The starting design is a 120-residue nanobody modelled against an anti-sigma factor antagonist from Mycobacteriaceae.

Target sequence: MDAYEPHQRWLGTTAVVSASGALDLLTSPALGKLLTSTLEQKPGGVIVDLTDVRFLGSAGMQVLVDAHEMATPDIGFVVVADGPGTSRPLKLVGLTEVFDVVATLQAATELLS

Starting nanobody: EVQLVESGGGLVQPGRSLTLSCAASGFTFADDTMGWYRQAPGKQRELVAAIFGDDTFYIDSVRGRFTISRDNAKNSIYLQMNSLRPEDTALYYCAREGPYTGGGRILAYWGQGTQVTVSS

This is the structural model for those sequences.
């Protein structure tokens, strides 16, 4: 069952890490591990694409905070989220004040360029 | 001390309903992510339903049949399970991810589980 496995790809020097389904207690560690290994490659930027995520729980939000702390200040960090299960929780807990959250992958790539 | 206690499991025939309850002590729910998970024999534990604020999530196999709800006054969450099927047979766990407060580590807490068996 690979429906919830996060995956990485490259757009130039920017890594795009994508997840889907729910980011909960069981699934968030895999995203955290992939983000850590991605950041260790010292990309120019990282985009975390949550477009296909339907639920972002507290464990998933902690993974994003940890990845942002690891990226700052040398690596650009942007989250793509535009749904009630992702962007609304991020705004509610104040993480949109901590790192950039944009609605589309295109907007994220433009922000990092 | 944080504790989660599930109840409401049992043996039922297909098509019937059960309500699972999870009572929490040692914390208040207000900003917590809470969820129901299940583990069938020989399978990995999986999320069934989750709630954060007013937002809910259900896996596809239970959408339309199961409803998660929260009662902050009773410090409890519930799982209403309708139209039960044999494939819903599992040990059901309540879990808490804790509130996100911007800097603290999230501590996960699990209940002991309550067995649901759906069989003729």
């Amino acid at each position: 069952m690979d429906a919830y496995e996060p995956h990485q790809r490259w757009l130039g020097t920017t890594a795009v890490v994508s997840a889907s389904g729910a980011l909960d207690l069981l699934t968030s560690p895999a995203l955290g591990k992939l983000l850590t290994s991605t950041l260790e490659q010292k990309p120019g930027g990282v985009i975390v694409d949550l477009t296909d995520v339907r639920f972002l729980g507290s464990a998933g939000m902690q993974v994003l905070v940890d990845a942002h702390e690891m990226a700052t200040p040398d690596i650009g960090f942007v989250v793509v989220a535009d749904g009630p299960g992702t962007s609304r929780p991020l705004k509610l807990v104040g993480l949109t004040e901590v790192f950039d959250v944009v609605a589309t992958l295109q907007a994220a790539t433009e922000l990092l360029s | 001390e944080v504790q989660l206690v599930e109840s409401g499991g049992g043996l039922v025939q297909p098509g019937r309903s059960l309500t699972l309850s999870c009572a929490a002590s040692g914390f208040t729910f207000a900003d917590d992510t809470m969820g129901w998970y299940r583990q069938a024999p020989g399978k990995q534990r999986e999320l069934v339903a989750a709630i954060f604020g007013d937002d809910t999530f259900y896996i596809d196999s239970v959408r339309g049949r199961f409803t998660i709800s929260r009662d902050n006054a009773k410090n409890s969450i519930y799982l209403q399970m309708n139209s039960l099927r044999p494939e819903d047979t599992a040990l059901y766990y309540c879990a808490r991810e804790g509130p996100y407060t911007g800097g603290g580590r999230i501590l996960a807490y699990w209940g002991q589980g309550t067995q649901v068996t759906v069989s003729s």

All structures and binding effects here are computed, not measured in a laboratory. Numbering runs sequentially along each chain rather than by an antibody scheme, and residues are the nanobody's unless marked as the target's.

In CDR2, Ala50, Phe52 and Phe57 surround target Phe55. Thr33 of CDR1 and Glu97 of CDR3 hydrogen bond to target Ser58, while Tyr100 lies against target Val65, Val93 and Leu95. Framework residues Tyr37, Arg45, Leu47 and Trp110 cover the target loop from Asp24 to Leu26. This design begins as the current lead, the one each trial modifies and is compared with.

The first trial combines Ala50Ile, Ile59Phe and Glu97Tyr. Ala50 touches target Phe55, Ile59 has no stable contact, and Glu97 hydrogen bonds to the target backbone at Ser58 and Ala59. Incorporating these replacements is predicted to reduce affinity sharply. The variant cannot be placed reliably, so lost hydrogen bonds and crowding are only possible explanations.

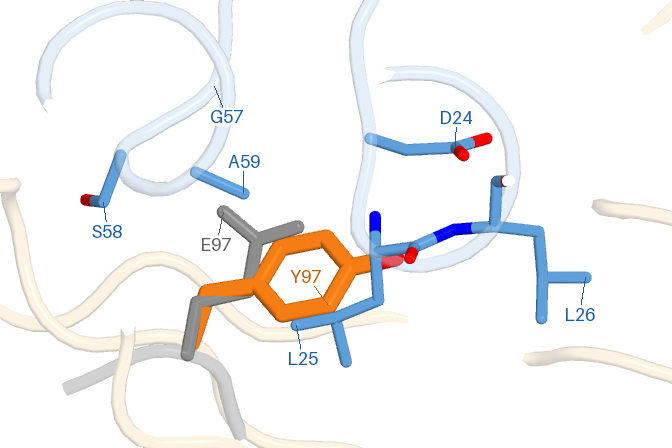
Glu97Tyr laid onto the starting pose near target Ser58 and Ala59, with the old side chain gray, the new one orange and target residues blue. The close-ups each come from a single predicted structure, whose polar contacts are dashed; the discussion ignores those that don't recur across predictions.

Next, Asp55Val replaces a residue that forms a salt bridge with target Arg88. Applied to this binder, it is predicted to benefit binding. Valine rests against target Phe55 and Arg88, and neighbouring Asp54 takes over the bridge, so the design probably gains nonpolar contact without sacrificing a charge pair. This variant becomes the current lead.

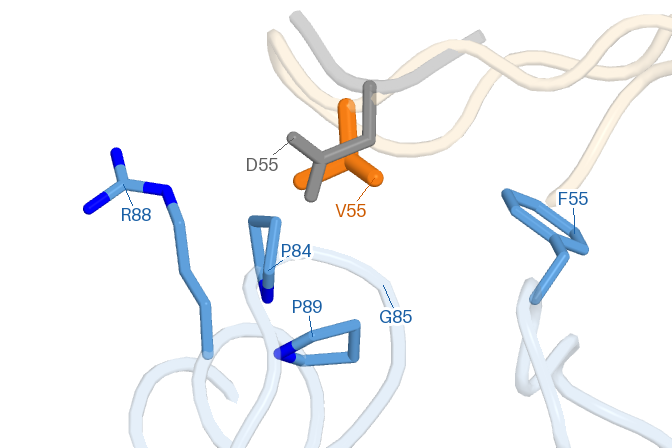
Asp55Val beside target Phe55, Arg88 and Pro89.

Thr101Ile changes a CDR3 residue that only grazes target Gln62. The modelled variant engages the target about as strongly as the current lead. Isoleucine finds no lasting partner, so its nonpolar surface seems to go unused, and Thr101 stays.

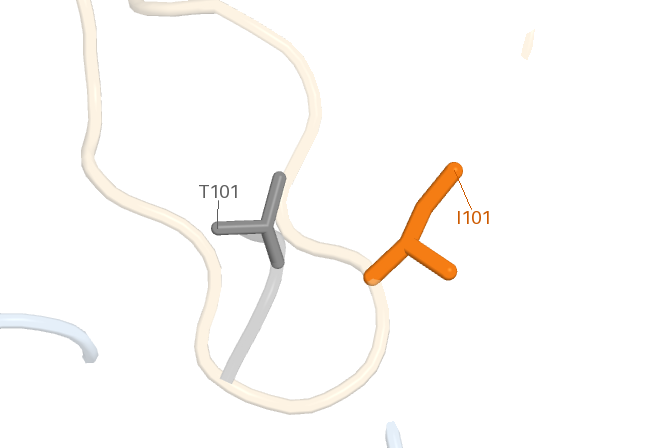
Thr101Ile, with no target residue close enough to draw.

Thr33His, Ala50Thr and Phe52Met alter three residues touching target Phe55; Phe52 also reaches target Met61, Pro89, Leu92 and Val93. In the prediction, the combination appears severely detrimental. His33 lacks threonine's hydrogen bonds to target Ser58, Met52 keeps only target Met61, and Thr50 still meets target Phe55. Both polar and nonpolar losses may contribute, and the set is dropped.

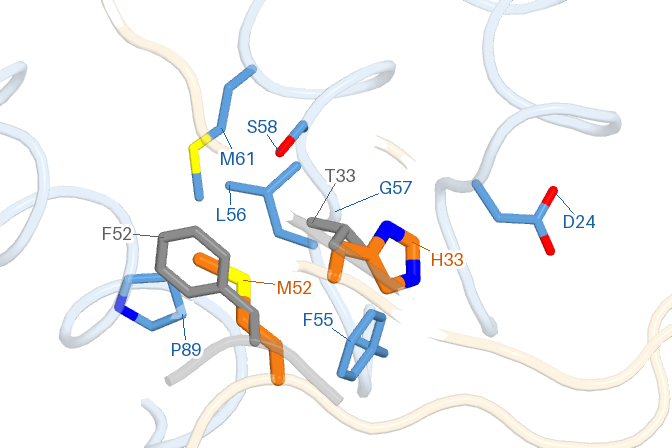
Phe52Met and Thr33His near target Phe55, Ser58 and Met61.

Glu97Asp shortens the acid that bonds to the target backbone at Ser58 and Ala59. The variant is expected to bind on par with the current lead. Aspartate keeps those hydrogen bonds, which suggests that either length of acid can serve. Glu97 remains.

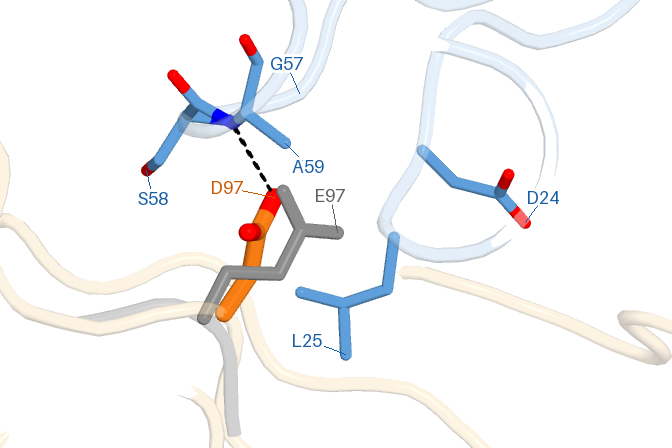
Glu97Asp beside target Leu25, Ser58 and Ala59.

The next trial joins Asp54Gly, Ala95Leu and Ile106Asn. Asp54 pairs with target Arg88, while in CDR3 Ala95 brushes target Leu25 and Ile106 lies against target Ser58 and Gln62. The model suggests that this variant binds less strongly than the current lead. Leu95 settles against target Leu25, but Gly54 and Asn106 lose their partners, which plausibly outweighs that gain. None is kept.

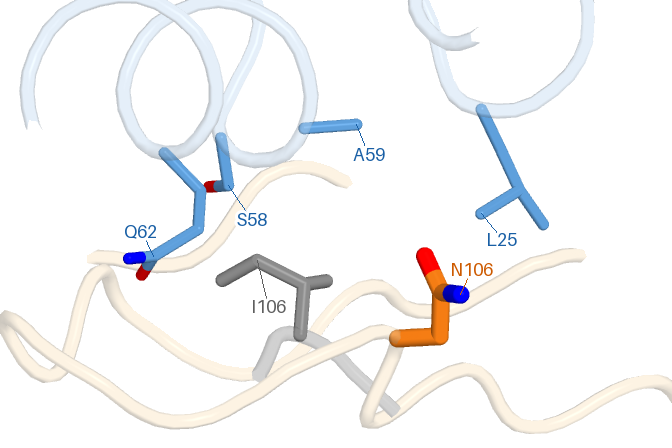
Ile106Asn near target Ser58, Ala59 and Gln62.

Ile106Leu reshapes that same contact with target Ser58 and Gln62. Incorporating it is predicted to leave affinity essentially unchanged. Leucine touches target Ala59 and Gln62, apparently an even trade along the helix, and Ile106 stays.

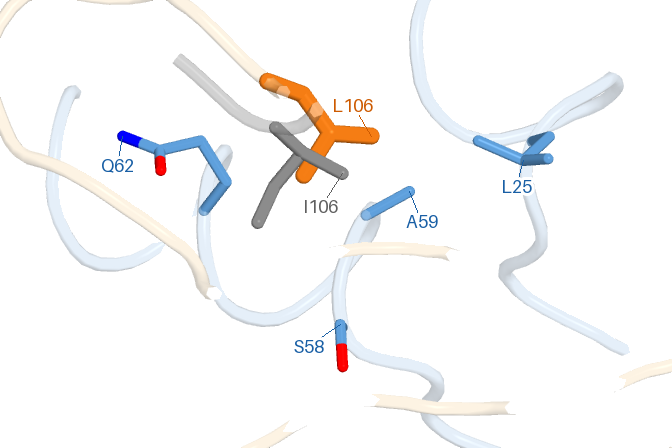
Ile106Leu near target Ser58, Ala59 and Gln62.

Phe52Arg replaces the ring lying among target Phe55, Met61, Pro89, Leu92 and Val93. On this binder, it is predicted to be detrimental. Arginine retains only target Phe55, and Thr33 loses its hydrogen bonds to target Ser58. A charged group probably suits this oily patch poorly, and the current lead stands.

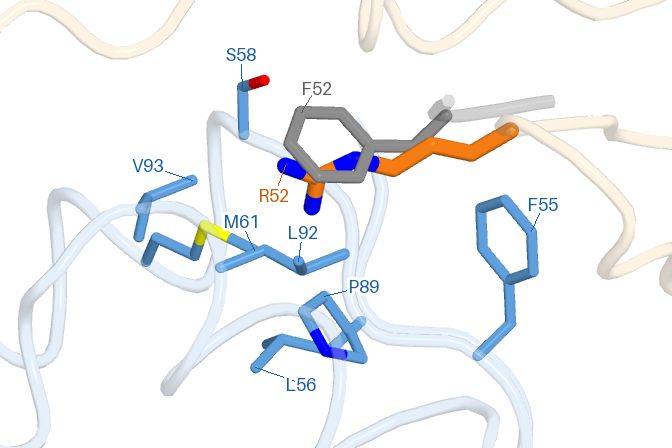
Phe52Arg among target Phe55, Met61, Pro89, Leu92 and Val93.

Arg96Gly and Ile106Val change a CDR3 residue skimming target Leu25 and the contact with target Ser58 and Gln62. The computed variant engages the target about as strongly as the current lead. Gly96 remains marginal and Val106 keeps only target Ser58, so some trimming seems tolerable here. Neither is adopted.

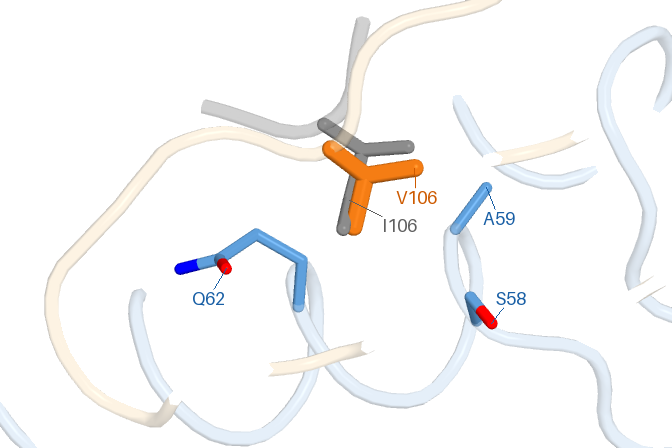
Ile106Val beside target Ser58, Ala59 and Gln62.

Phe57Ile exchanges the ring that meets target Ala22, Arg54 and Phe55. In the model, it appears strongly detrimental to binding. Isoleucine still touches the latter two but misses target Ala22. A broad, flat ring may span these loops better than a branched chain can, and Phe57 is retained.

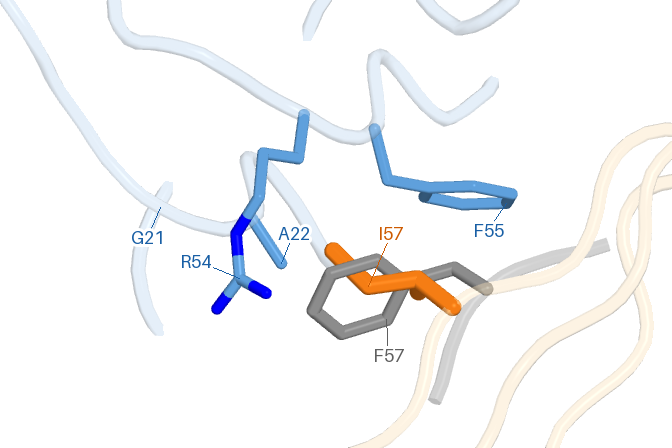
Phe57Ile beside target Ala22, Arg54 and Phe55.

Arg96Thr revisits the residue that skims target Leu25. The variant is expected to show binding level with the current lead. Threonine is just as peripheral, suggesting that this side chain contributes little, and it is not carried forward.

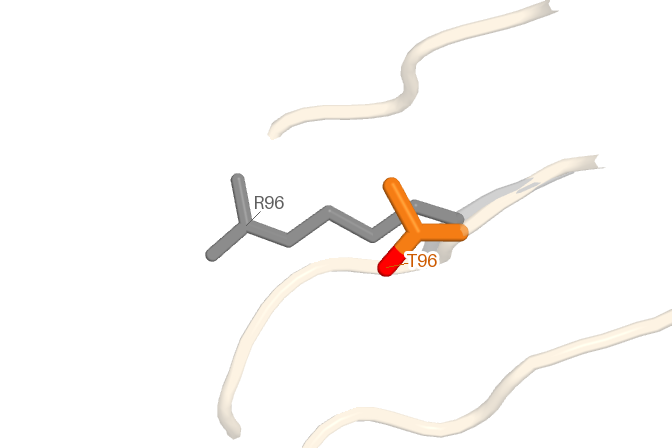
Arg96Thr, with no target residue near enough to show.

Val55Trp, Gly102Phe and Gly103Asn come together. Val55 contacts target Phe55 and Arg88, while the CDR3 glycines lightly touch target Val65, Glu69 and Gln62. By prediction, the variant seems to bind less strongly than the current lead. Trp55 reaches target Pro84 and Gly85, Phe102 finds target Leu95 and Val98, and Asn103 stays marginal. However, Asp54 loses its salt bridge and Phe52 leaves target Met61, so the added bulk may cost more than it brings. The set is discarded.

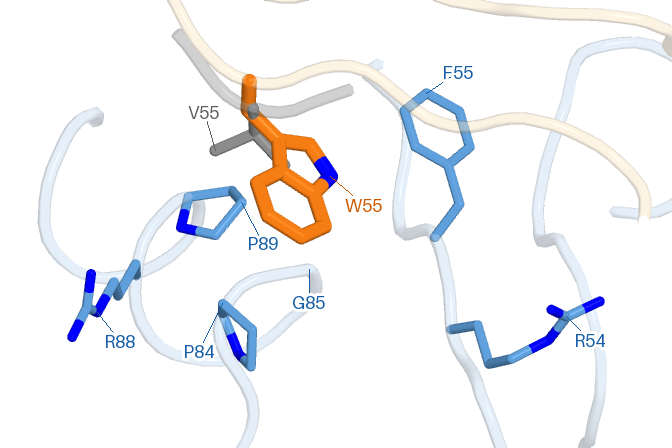
Val55Trp near target Phe55, Pro84, Gly85 and Arg88.

Phe57Ser and Gly98Ala alter the ring on target Ala22, Arg54 and Phe55 and a glycine grazing target Ser58. Incorporating both is predicted to reduce affinity. Ser57 hydrogen bonds to target Arg54 but, like isoleucine, misses target Ala22, while Ala98 adds no contact. The missing ring is a likely contributor, and neither replacement is kept.

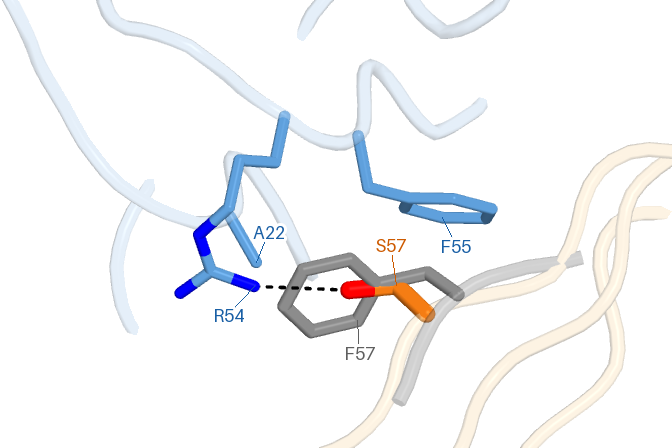
Phe57Ser beside target Ala22, Arg54 and Phe55.

Phe57Tyr, Gly102Arg and Ile106Met change that same ring, the glycine near target Val65 and Glu69, and the contact with target Ser58 and Gln62. Applied together, they are predicted to be beneficial. Tyr57 preserves the ring's contacts and adds a hydrogen bond to target Arg54, Met106 spans target Ser58, Ala59 and Gln62, and Arg102 hardly engages. The hydroxyl and the flexible methionine could each help, though their effects cannot be separated. All three enter the current lead.

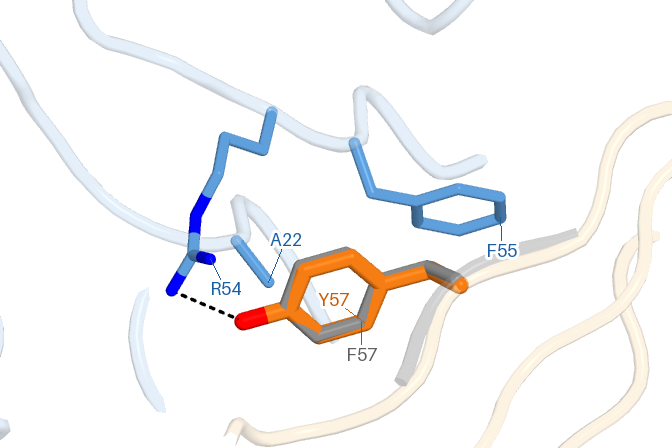
Phe57Tyr beside target Ala22, Arg54 and Phe55.

Asp31Thr and Phe52Ile replace a CDR1 residue touching target Val93 and the ring on the surrounding nonpolar patch. The modelled variant engages the target more strongly than the current lead. Thr31 meets target Leu92, Ile52 contacts target Phe55, Pro89 and Leu92, and Val55 gains target Pro89. Ile52 reaches less of the patch than phenylalanine, so coverage alone does not explain the result; removing a charge beside an oily surface may help. The pair is carried forward.

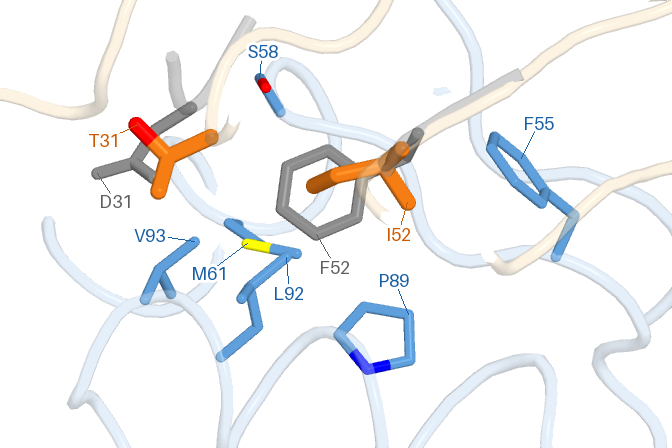
Phe52Ile and Asp31Thr near target Phe55, Pro89, Leu92 and Val93.

Ile52Trp and Met106Val alter the contact with target Phe55, Pro89 and Leu92 and the one with target Ser58, Ala59 and Gln62. In the prediction, the pair appears detrimental. Trp52 adds target Val93, but Thr31 loses target Leu92, Val55 loses target Arg88, and Val106 misses target Ala59. The large ring may displace its neighbours, though valine could share the blame. The current lead is unchanged.

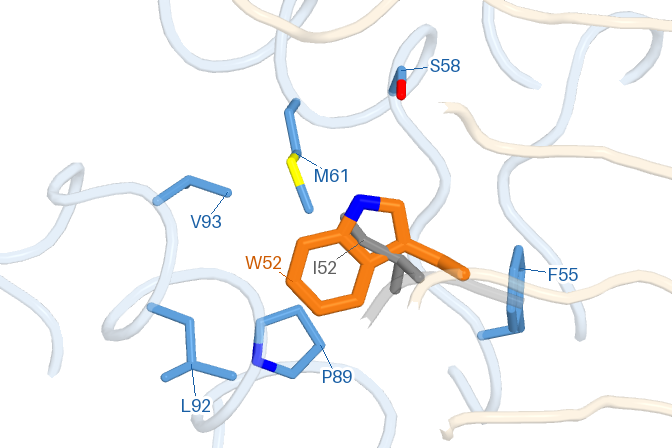
Ile52Trp among target Phe55, Pro89, Leu92 and Val93.

Ile52Lys and Met106Phe change the same two contacts, on the nonpolar patch and along the helix. This variant is expected to show weaker binding than the current lead. Lys52 touches target Phe55 and Met61 but leaves target Pro89 and Leu92, while Phe106 adds target Leu25. As with arginine, charge at position 52 is the likelier cause, and neither replacement is adopted.

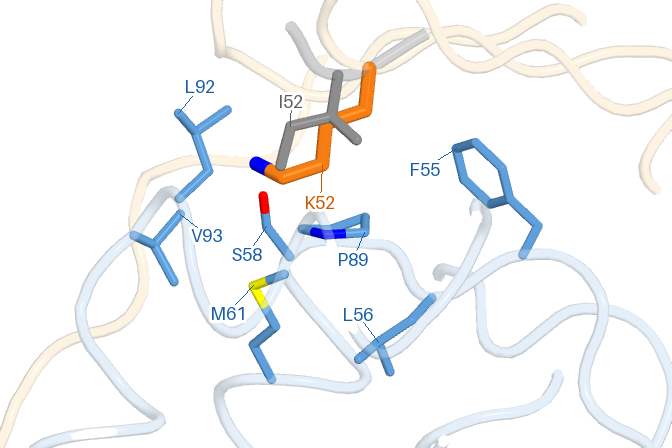
Ile52Lys among target Phe55, Met61, Pro89 and Leu92.

The best design overall carries Asp31Thr, Phe52Ile, Asp55Val, Phe57Tyr, Gly102Arg and Ile106Met, and is predicted to bind far better than the start. Of these replacements, only Asp55Val is tested alone.

Final nanobody: EVQLVESGGGLVQPGRSLTLSCAASGFTFATDTMGWYRQAPGKQRELVAAIIGDVTYYIDSVRGRFTISRDNAKNSIYLQMNSLRPEDTALYYCAREGPYTRGGRMLAYWGQGTQVTVSS

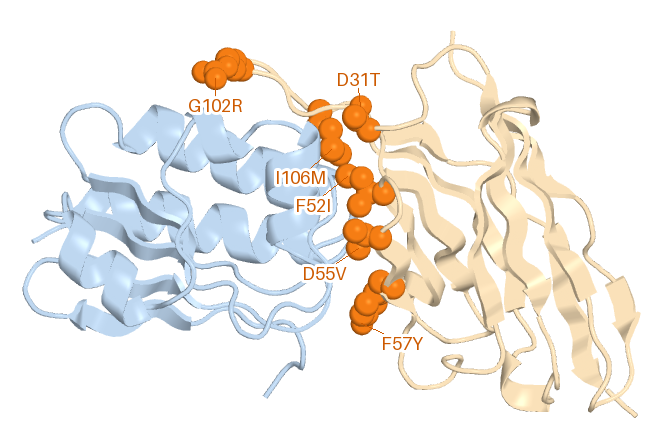
The whole final complex, with the target pale blue, the nanobody pale orange and side chains that differ from the start as orange spheres.

Against this target, the predictions favor a largely nonpolar CDR2 surface around target Phe55. That means valine at position 55, an aromatic ring at 57 that reaches target Ala22, and at 52 either phenylalanine or, paired with Thr31, isoleucine. The hydrogen bond from Tyr57 is absent in the final model, so its ring is better supported than its hydroxyl.

They also favor keeping the polar anchors: Thr33 and an acid at 97 for target Ser58 and Ala59, and Asp54 for target Arg88. Position 106 accepts several aliphatic side chains or methionine, while positions 96 and 101 seem to matter little. Tyr100 and the framework contacts around target Leu25 persist but go untested. The predictions argue against a positive charge at 52 or loss of the ring at 57 and, less certainly, against tryptophan at 52 or 55, where new contacts come with the loss of established ones.